A nanobody against a Streptomyces flavin reductase family protein

Let us begin with the surface that the binder covered. On our target, a flavin reductase family protein from Streptomyces, it ran from a helix across neighboring strands to a loop, and it mixed hydrophobic side chains with charged ones. The binder was a nanobody, a single antibody domain.

The target sequence: MSGTRLAATALRADAFRDALARYPAGVVVVTTSCQGRRAAVIIASFTSASLDPPLISYCLKKDSSSGSALIESEWFAVNFLSDSQSDVAAGCSRSDVDRFSVAGVWSTGSHGLPFLEGATVHLMCRRERVIEVGDHFLIVGAVADVRVTENRNPLLCCRRSYAGVEKTMSRNQRTI

The starting nanobody: EVQLVESGGGLVQAGGSLRLSCVASGISLSDKFMAWYRQPPGNERDWVATISSDGPSYADSVKGRFTVSRDNAKNTLYLQMNSLEPEDTATYYCWDASRLIWGQGTLVTVSS

The predicted pose of the binder on its target:
Amino acid sequence: MSGTRLAATALRADAFRDALARYPAGVVVVTTSCQGRRAAVIIASFTSASLDPPLISYCLKKDSSSGSALIESEWFAVNFLSDSQSDVAAGCSRSDVDRFSVAGVWSTGSHGLPFLEGATVHLMCRRERVIEVGDHFLIVGAVADVRVTENRNPLLCCRRSYAGVEKTMSRNQRTI
Amino acid sequence: EVQLVESGGGLVQAGGSLRLSCVASGISLSDKFMAWYRQPPGNERDWVATISSDGPSYADSVKGRFTVSRDNAKNTLYLQMNSLEPEDTATYYCWDASRLIWGQGTLVTVSS
């Protein structure tokens, strides 16, 4: 019936990227400090990996402009962005500027770690494993500390756009 | 005790070649996930090349000019650098992914 597909033998890269872009993901910035220099990398591949022990993972592109600091440093922070922080996400995507000066308010925590004020969640992590996965490294981190800030909605990434969570399904919008 | 020691750096004219070595002690390099990074003066470390059981991979800036290899008999990782450019000036480090260990680095200076 369908002779028109006879030449197709491999997955097209643009088809794969388009399919992945439709998966909604939380937006995080992974930060570290290495010998007094701060690094920040925007990540849409964050996930939990284990509850006991408490482990998370993310994928870091091998040629990330800031990524070597995350390979060098033992400690890192994960900052879950709020829906009011798309400017921070945009700033952390740039390779031509100091990412900490373009947007966001940053403080210094344990191990010299930068963390983003206004984020919904902060994780303090110790890097435990690095696994090569194609053109990325899969980083596994052991979570040593967690801070949750109430009453903040997450920033999402979907269809190559930033989005927030709509609260229109709440029947009691005047209660807080 | 596990150590990685880089050598083979030096001053070279643009267009020239160098071969860097990373000798391991206390661990076998056979089939290990290893990488080369470089740190230009005043800059971050940049990924250069990886070698693993899946074979080698390279940063776009060095493809076709650099080759990563290993010699199991000498327990040594190599980086062959050809057609060197001033932008290749950096301290070069080898890295063992399984133990998260860096070497001390070897300086490469490419003069114009």

Numbering runs sequentially along each chain and follows no antibody scheme. Every structure and effect here came from a computer prediction of the complex, and nothing was measured.

At the start, the target's hydrophobic Ile71, Val130 and Phe137 were covered between them by the binder's Phe33, Trp95, Leu100 and Trp102. Binder Arg45 formed a salt bridge with target Glu72, while binder Ser52 and Ser57 hydrogen-bonded to target Glu132 and Lys62, respectively. Each mutant was made from the best design so far and compared with it.

1. The first change was Ala97Gly, in CDR3, where the alanine had no steady contact with the target. Against the starting design, this mutant was predicted to be much the stronger binder. The glycine only grazed target Val130, but binder Trp95 gained a contact with target Phe137. Glycine's backbone freedom may have let the loop and that nearby ring settle better. The change was carried forward.

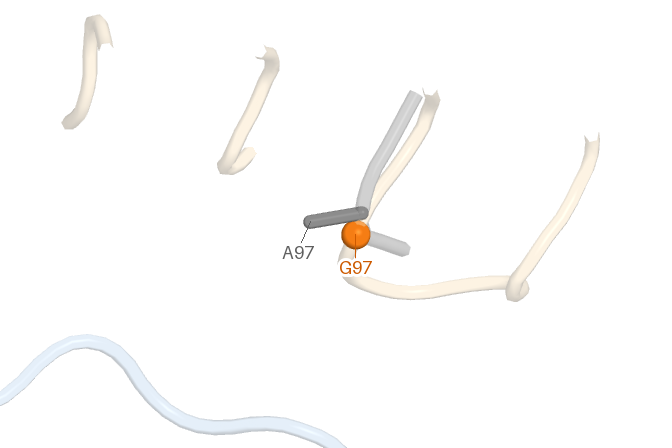
Ala97Gly, with no target residue near enough to draw; close-ups show old side chains in gray, new ones in orange and target residues in blue. Dashes in these pictures mark polar contacts in a single prediction; the text counts only contacts that most of the models share.

2. Pro56Thr replaced a CDR2 proline that made no lasting target contact. For the modelled complex, this was a strongly affinity-reducing change. The mutant could not be placed reliably on the target, so contacts offered no explanation. Proline stayed.

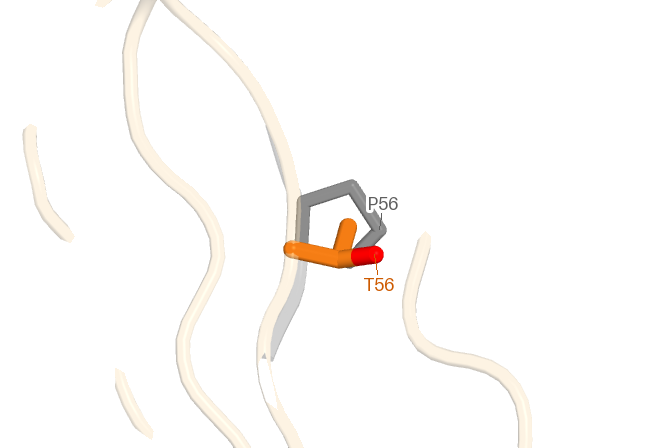
Pro56Thr laid onto the earlier pose, with no target residue near enough to draw.

3. Leu100Phe altered a CDR3 leucine that rested against target Arg127 and Val130. With it introduced, predicted affinity fell sharply. The phenylalanine kept Arg127 and reached target Glu74, but lost Val130. A flat ring probably fitted this spot less well than the branched leucine, which was retained.

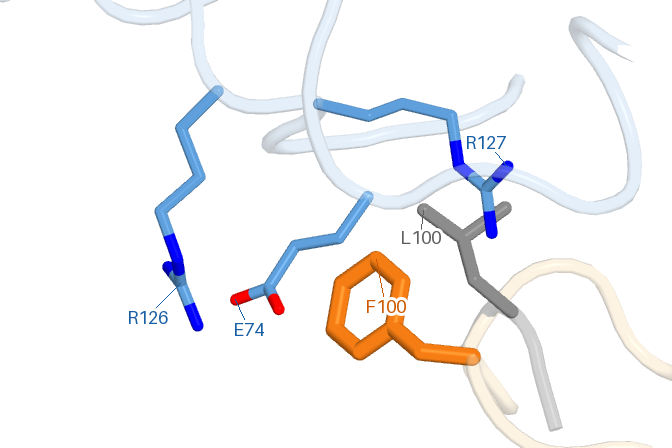
Leu100Phe, with the old binder laid onto the new pose, beside target Glu74, Arg126 and Arg127.

4. Leu100Trp put tryptophan in place of that same leucine, next to target Arg127 and Val130. The computed verdict was a severely impaired binder. No trustworthy arrangement of the complex emerged. Taken with phenylalanine, this suggested too little room for an aromatic ring, and leucine again remained.

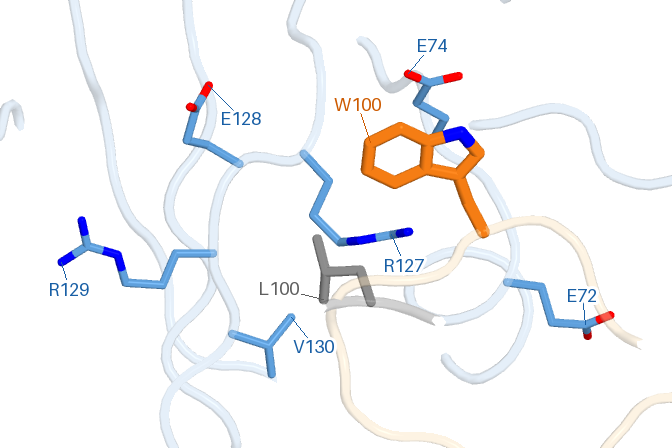
Leu100Trp laid onto the earlier pose, with target residues including Glu74, Arg127 and Val130.

5. Phe33Leu took us to CDR1, where the phenylalanine lay against target Val130, Ile131, Glu132 and Phe137. Versus the best design so far, the mutant was expected to be the stronger binder. Leucine kept all those partners except Ile131. Meanwhile, binder Thr50 eased away from target Glu132, and binder Asp54 came close to that like charge. These shifts did not obviously explain a gain, though the smaller hydrophobic side chain may have sat more comfortably on the strands. The change was kept.

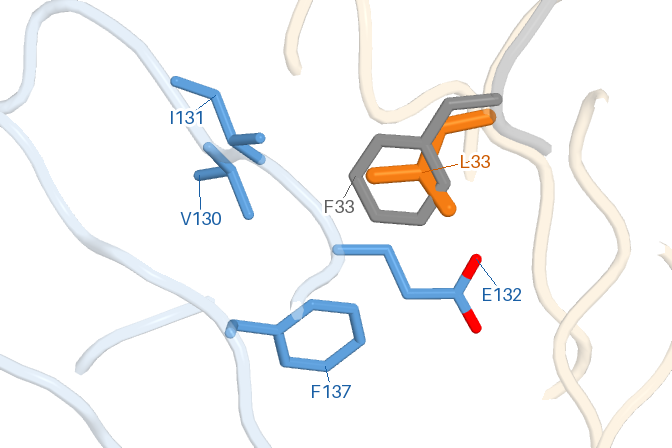
Phe33Leu with target Val130, Ile131, Glu132 and Phe137.

6. Leu29Ile exchanged one isomer for another at a CDR1 position with no steady target partner. In the prediction, the change was essentially affinity-neutral. Isoleucine found no partner either, which was probably why it mattered so little. It was not adopted.

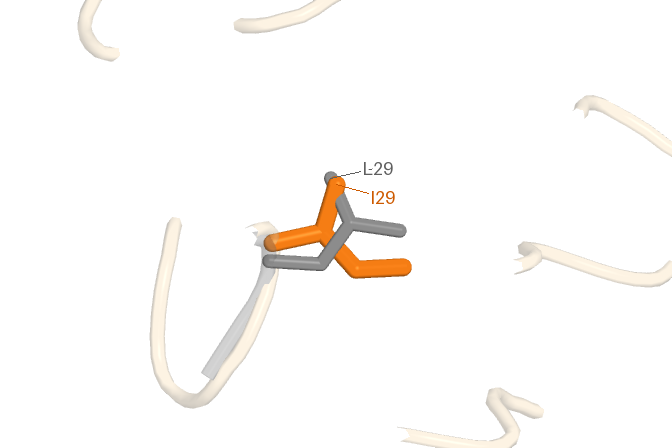
Leu29Ile, with no target residue near enough to draw.

7. Ser57Tyr and Trp95Gln came together. The CDR2 serine had hydrogen-bonded to target Lys62, and the CDR3 tryptophan had covered target Ile71, Val130 and Phe137. With both introduced, computed affinity dropped steeply, and the binder's placement became uncertain. Taking a broad ring off a hydrophobic patch was a plausible cause, but so was replacing a small hydrogen-bonding residue with a bulky one. Neither change was tested alone, and neither was kept.

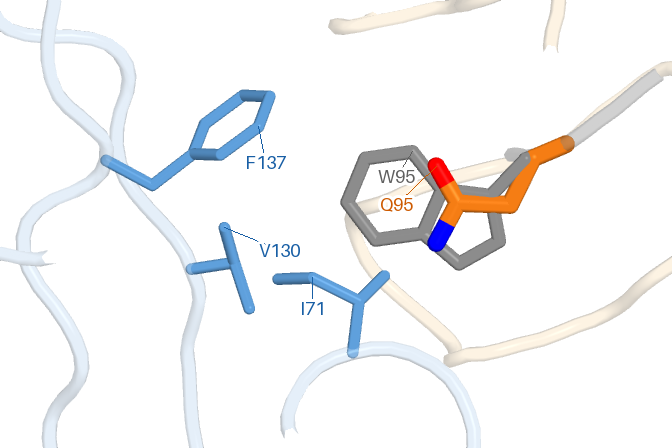
Trp95Gln laid onto the earlier pose, with target Ile71, Val130 and Phe137.

8. Lys32Asn in CDR1 was paired with Ser98Asn in CDR3, and neither old residue touched the target consistently. The predicted verdict was an improved binder. The asparagines made no steady target contacts either, so the interface did not explain the result. An effect on loop shape or overall charge was possible, but neither change could be credited separately. Both went forward.

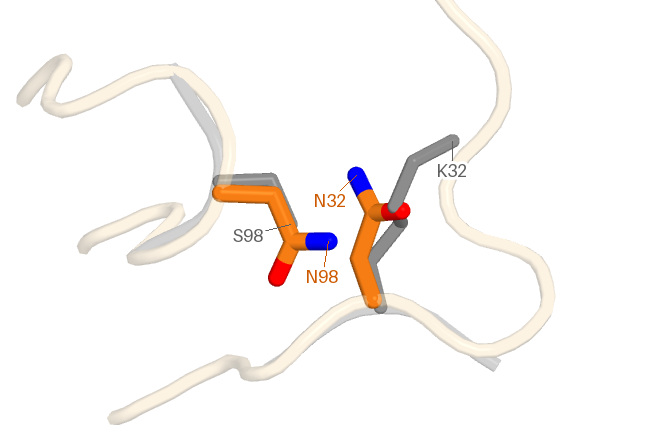
Lys32Asn and Ser98Asn, with no target residue near enough to draw.

9. Thr50Arg changed a CDR2 threonine that only brushed target Lys62, Glu132 and Phe137. Beside the best design so far, this mutant was modelled as by far the weaker binder, and it had no dependable position on the target. Arginine could in principle have paired with Glu132, but its length may have crowded the interface, and its charge may have opposed Lys62. Threonine stayed.

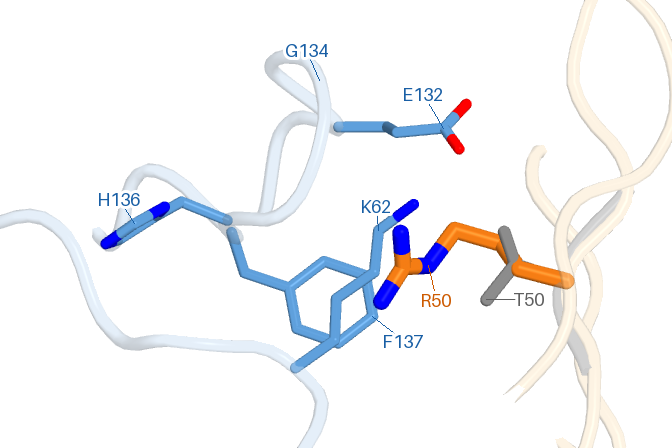
Thr50Arg laid onto the earlier pose, with target residues including Lys62, Glu132 and Phe137.

10. Asp54Gly and Pro56Thr both lay in CDR2. The aspartate sat near the negative charge of target Glu132, while the proline had no regular contact. For the computed complex, the pair was about affinity-neutral. Neither new residue engaged the target, and removing the like charge brought no evident benefit in this combination, perhaps because the repulsion was weak. The pair was set aside.

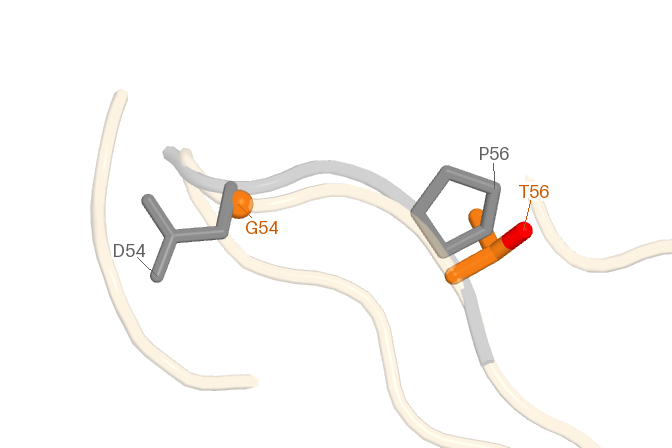
Asp54Gly and Pro56Thr, with no target residue near enough to draw.

11. Leu33Pro came with Thr50Val. The leucine had pressed against target Val130, Glu132 and Phe137, and the threonine had lightly touched target Lys62, Glu132 and Phe137. The modelled verdict was a greatly impaired binder, with no reliable picture of the complex. Proline may have distorted the backbone and given up leucine's packing, although valine's lack of a hydroxyl could also have mattered. Both were dropped.

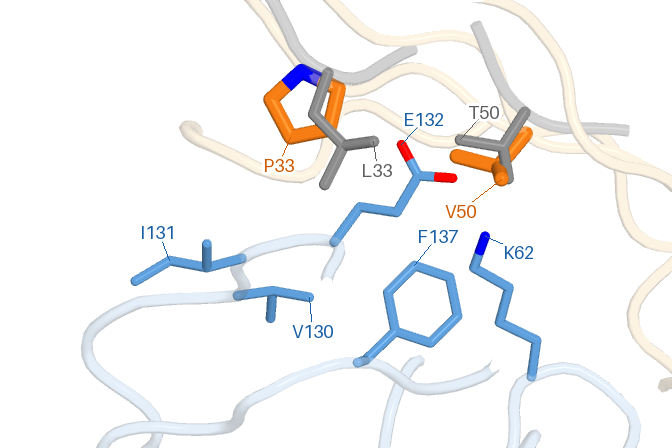
Leu33Pro and Thr50Val with target Lys62, Val130, Ile131, Glu132 and Phe137.

12. Asp31Gly removed an acidic CDR1 side chain that had no stable target contact. With glycine introduced, predicted affinity held roughly steady. The glycine made no such contact either, so the position seemed to contribute little. The best design so far kept its aspartate.

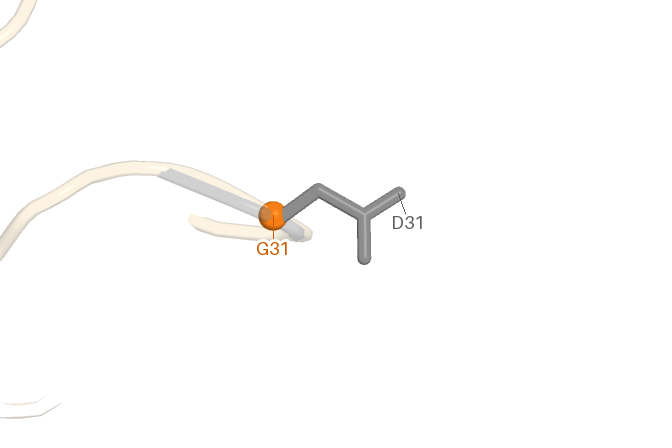
Asp31Gly, with no target residue near enough to draw.

13. Ser52Leu replaced the CDR2 serine that hydrogen-bonded to target Glu132. Against the best design so far, the mutant was predicted to bind far more weakly. Leucine made only glancing contact with Glu132, and binder Asp54 was no longer near that charge. The likely cost was the hydrogen bond, since a hydrocarbon cannot offer a carboxylate what a hydroxyl does. Serine was retained.

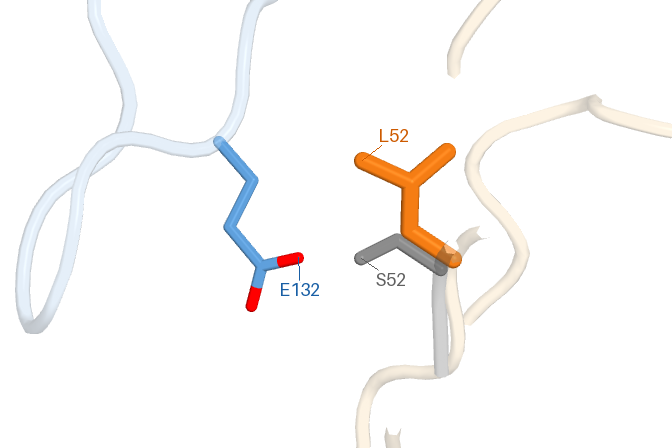
Ser52Leu with target Glu132.

14. Thr50Met was combined with Gly97Arg. The threonine had skimmed target Lys62, Glu132 and Phe137, and the glycine had just reached target Val130. In the prediction, this pair was heavily affinity-reducing, and it left the binding arrangement unresolved. Both changes put long side chains where small ones had been, so crowding at either site could have been responsible. Neither went forward.

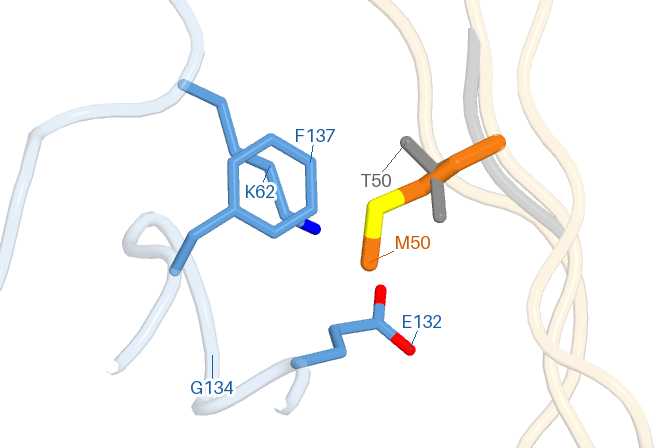
Thr50Met laid onto the earlier pose, with target Lys62, Glu132, Gly134 and Phe137.

15. Pro56Thr returned on its own, now in a binder carrying Leu33, Asn32 and Asn98, where the proline still lacked a steady target contact. With it introduced, computed affinity stayed about level. Threonine also made no lasting contact. Its earlier large penalty may therefore have depended on the surrounding sequence, or reflected uncertainty in the prediction. The change was not kept.

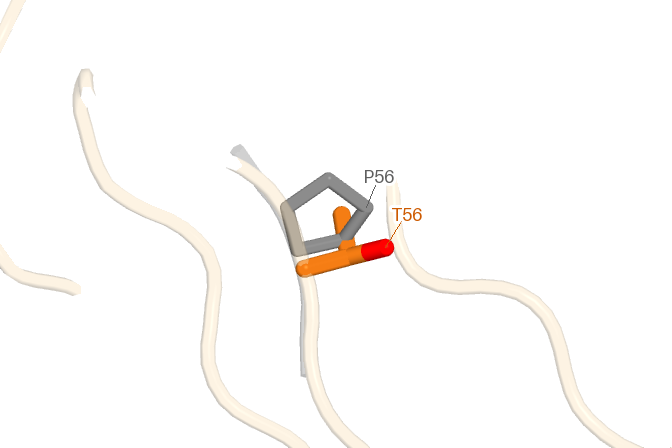
Pro56Thr, with no target residue near enough to draw.

16. Gly97Ile added a branched side chain where the CDR3 glycine had grazed target Val130. The predicted verdict was an impaired binder. Yet isoleucine nestled against target Ile71, Val130 and Phe137, with a backbone hydrogen bond to target Arg127. Binder Ser57 also gained a hydrogen bond to target Glu132, and binder Asn98 one to the backbone of Val130. However, binder Trp95 lost Val130 and Phe137 and leaned on target Glu72. Isoleucine had apparently displaced the tryptophan, and the new contacts did not make up for it. Glycine stayed.

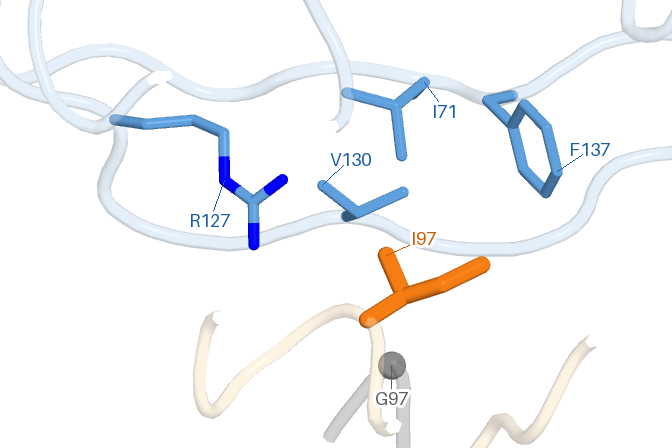
Gly97Ile with target Ile71, Arg127, Val130 and Phe137.

The best design overall was thus the eighth mutant, carrying Lys32Asn, Phe33Leu, Ala97Gly and Ser98Asn. It was predicted to bind far better than the starting nanobody, and its interface was modelled with confidence.

The final sequence: EVQLVESGGGLVQAGGSLRLSCVASGISLSDNLMAWYRQPPGNERDWVATISSDGPSYADSVKGRFTVSRDNAKNTLYLQMNSLEPEDTATYYCWDGNRLIWGQGTLVTVSS

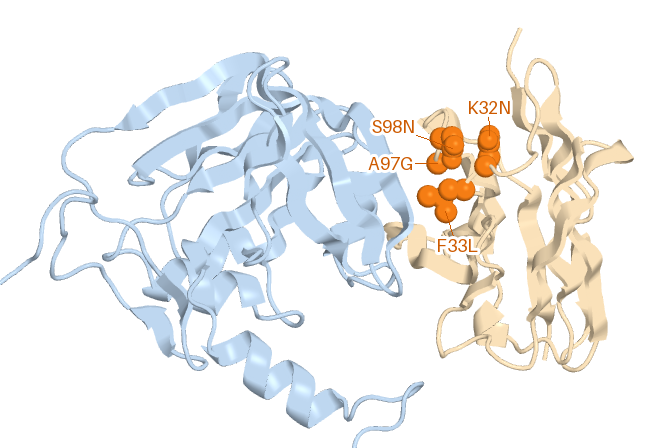
The whole final complex, with the target in pale blue, the binder in pale orange and the side chains that differ from the start as orange spheres.

So what did this target want from a binder? The predictions favored hydrophobic cover for target Ile71, Val130 and Phe137, supplied by binder Trp95 and leucines at 33 and 100, with glycine at 97. They favored a small hydrogen-bonding residue, Ser52, facing target Glu132, and the asparagines at 32 and 98 as a pair. Binder Ser57 and Trp47 met target Lys62, while binder Arg45 and Trp102 held the helix around target Glu72, although those three framework residues were never varied.

The predictions disfavored aromatic rings at binder position 100, leucine at 52, arginine at 50 and each side chain tried at 97. They also went against the paired changes that removed Trp95 or put proline at 33. On this surface, added bulk was the thing to avoid, even when it brought new contacts.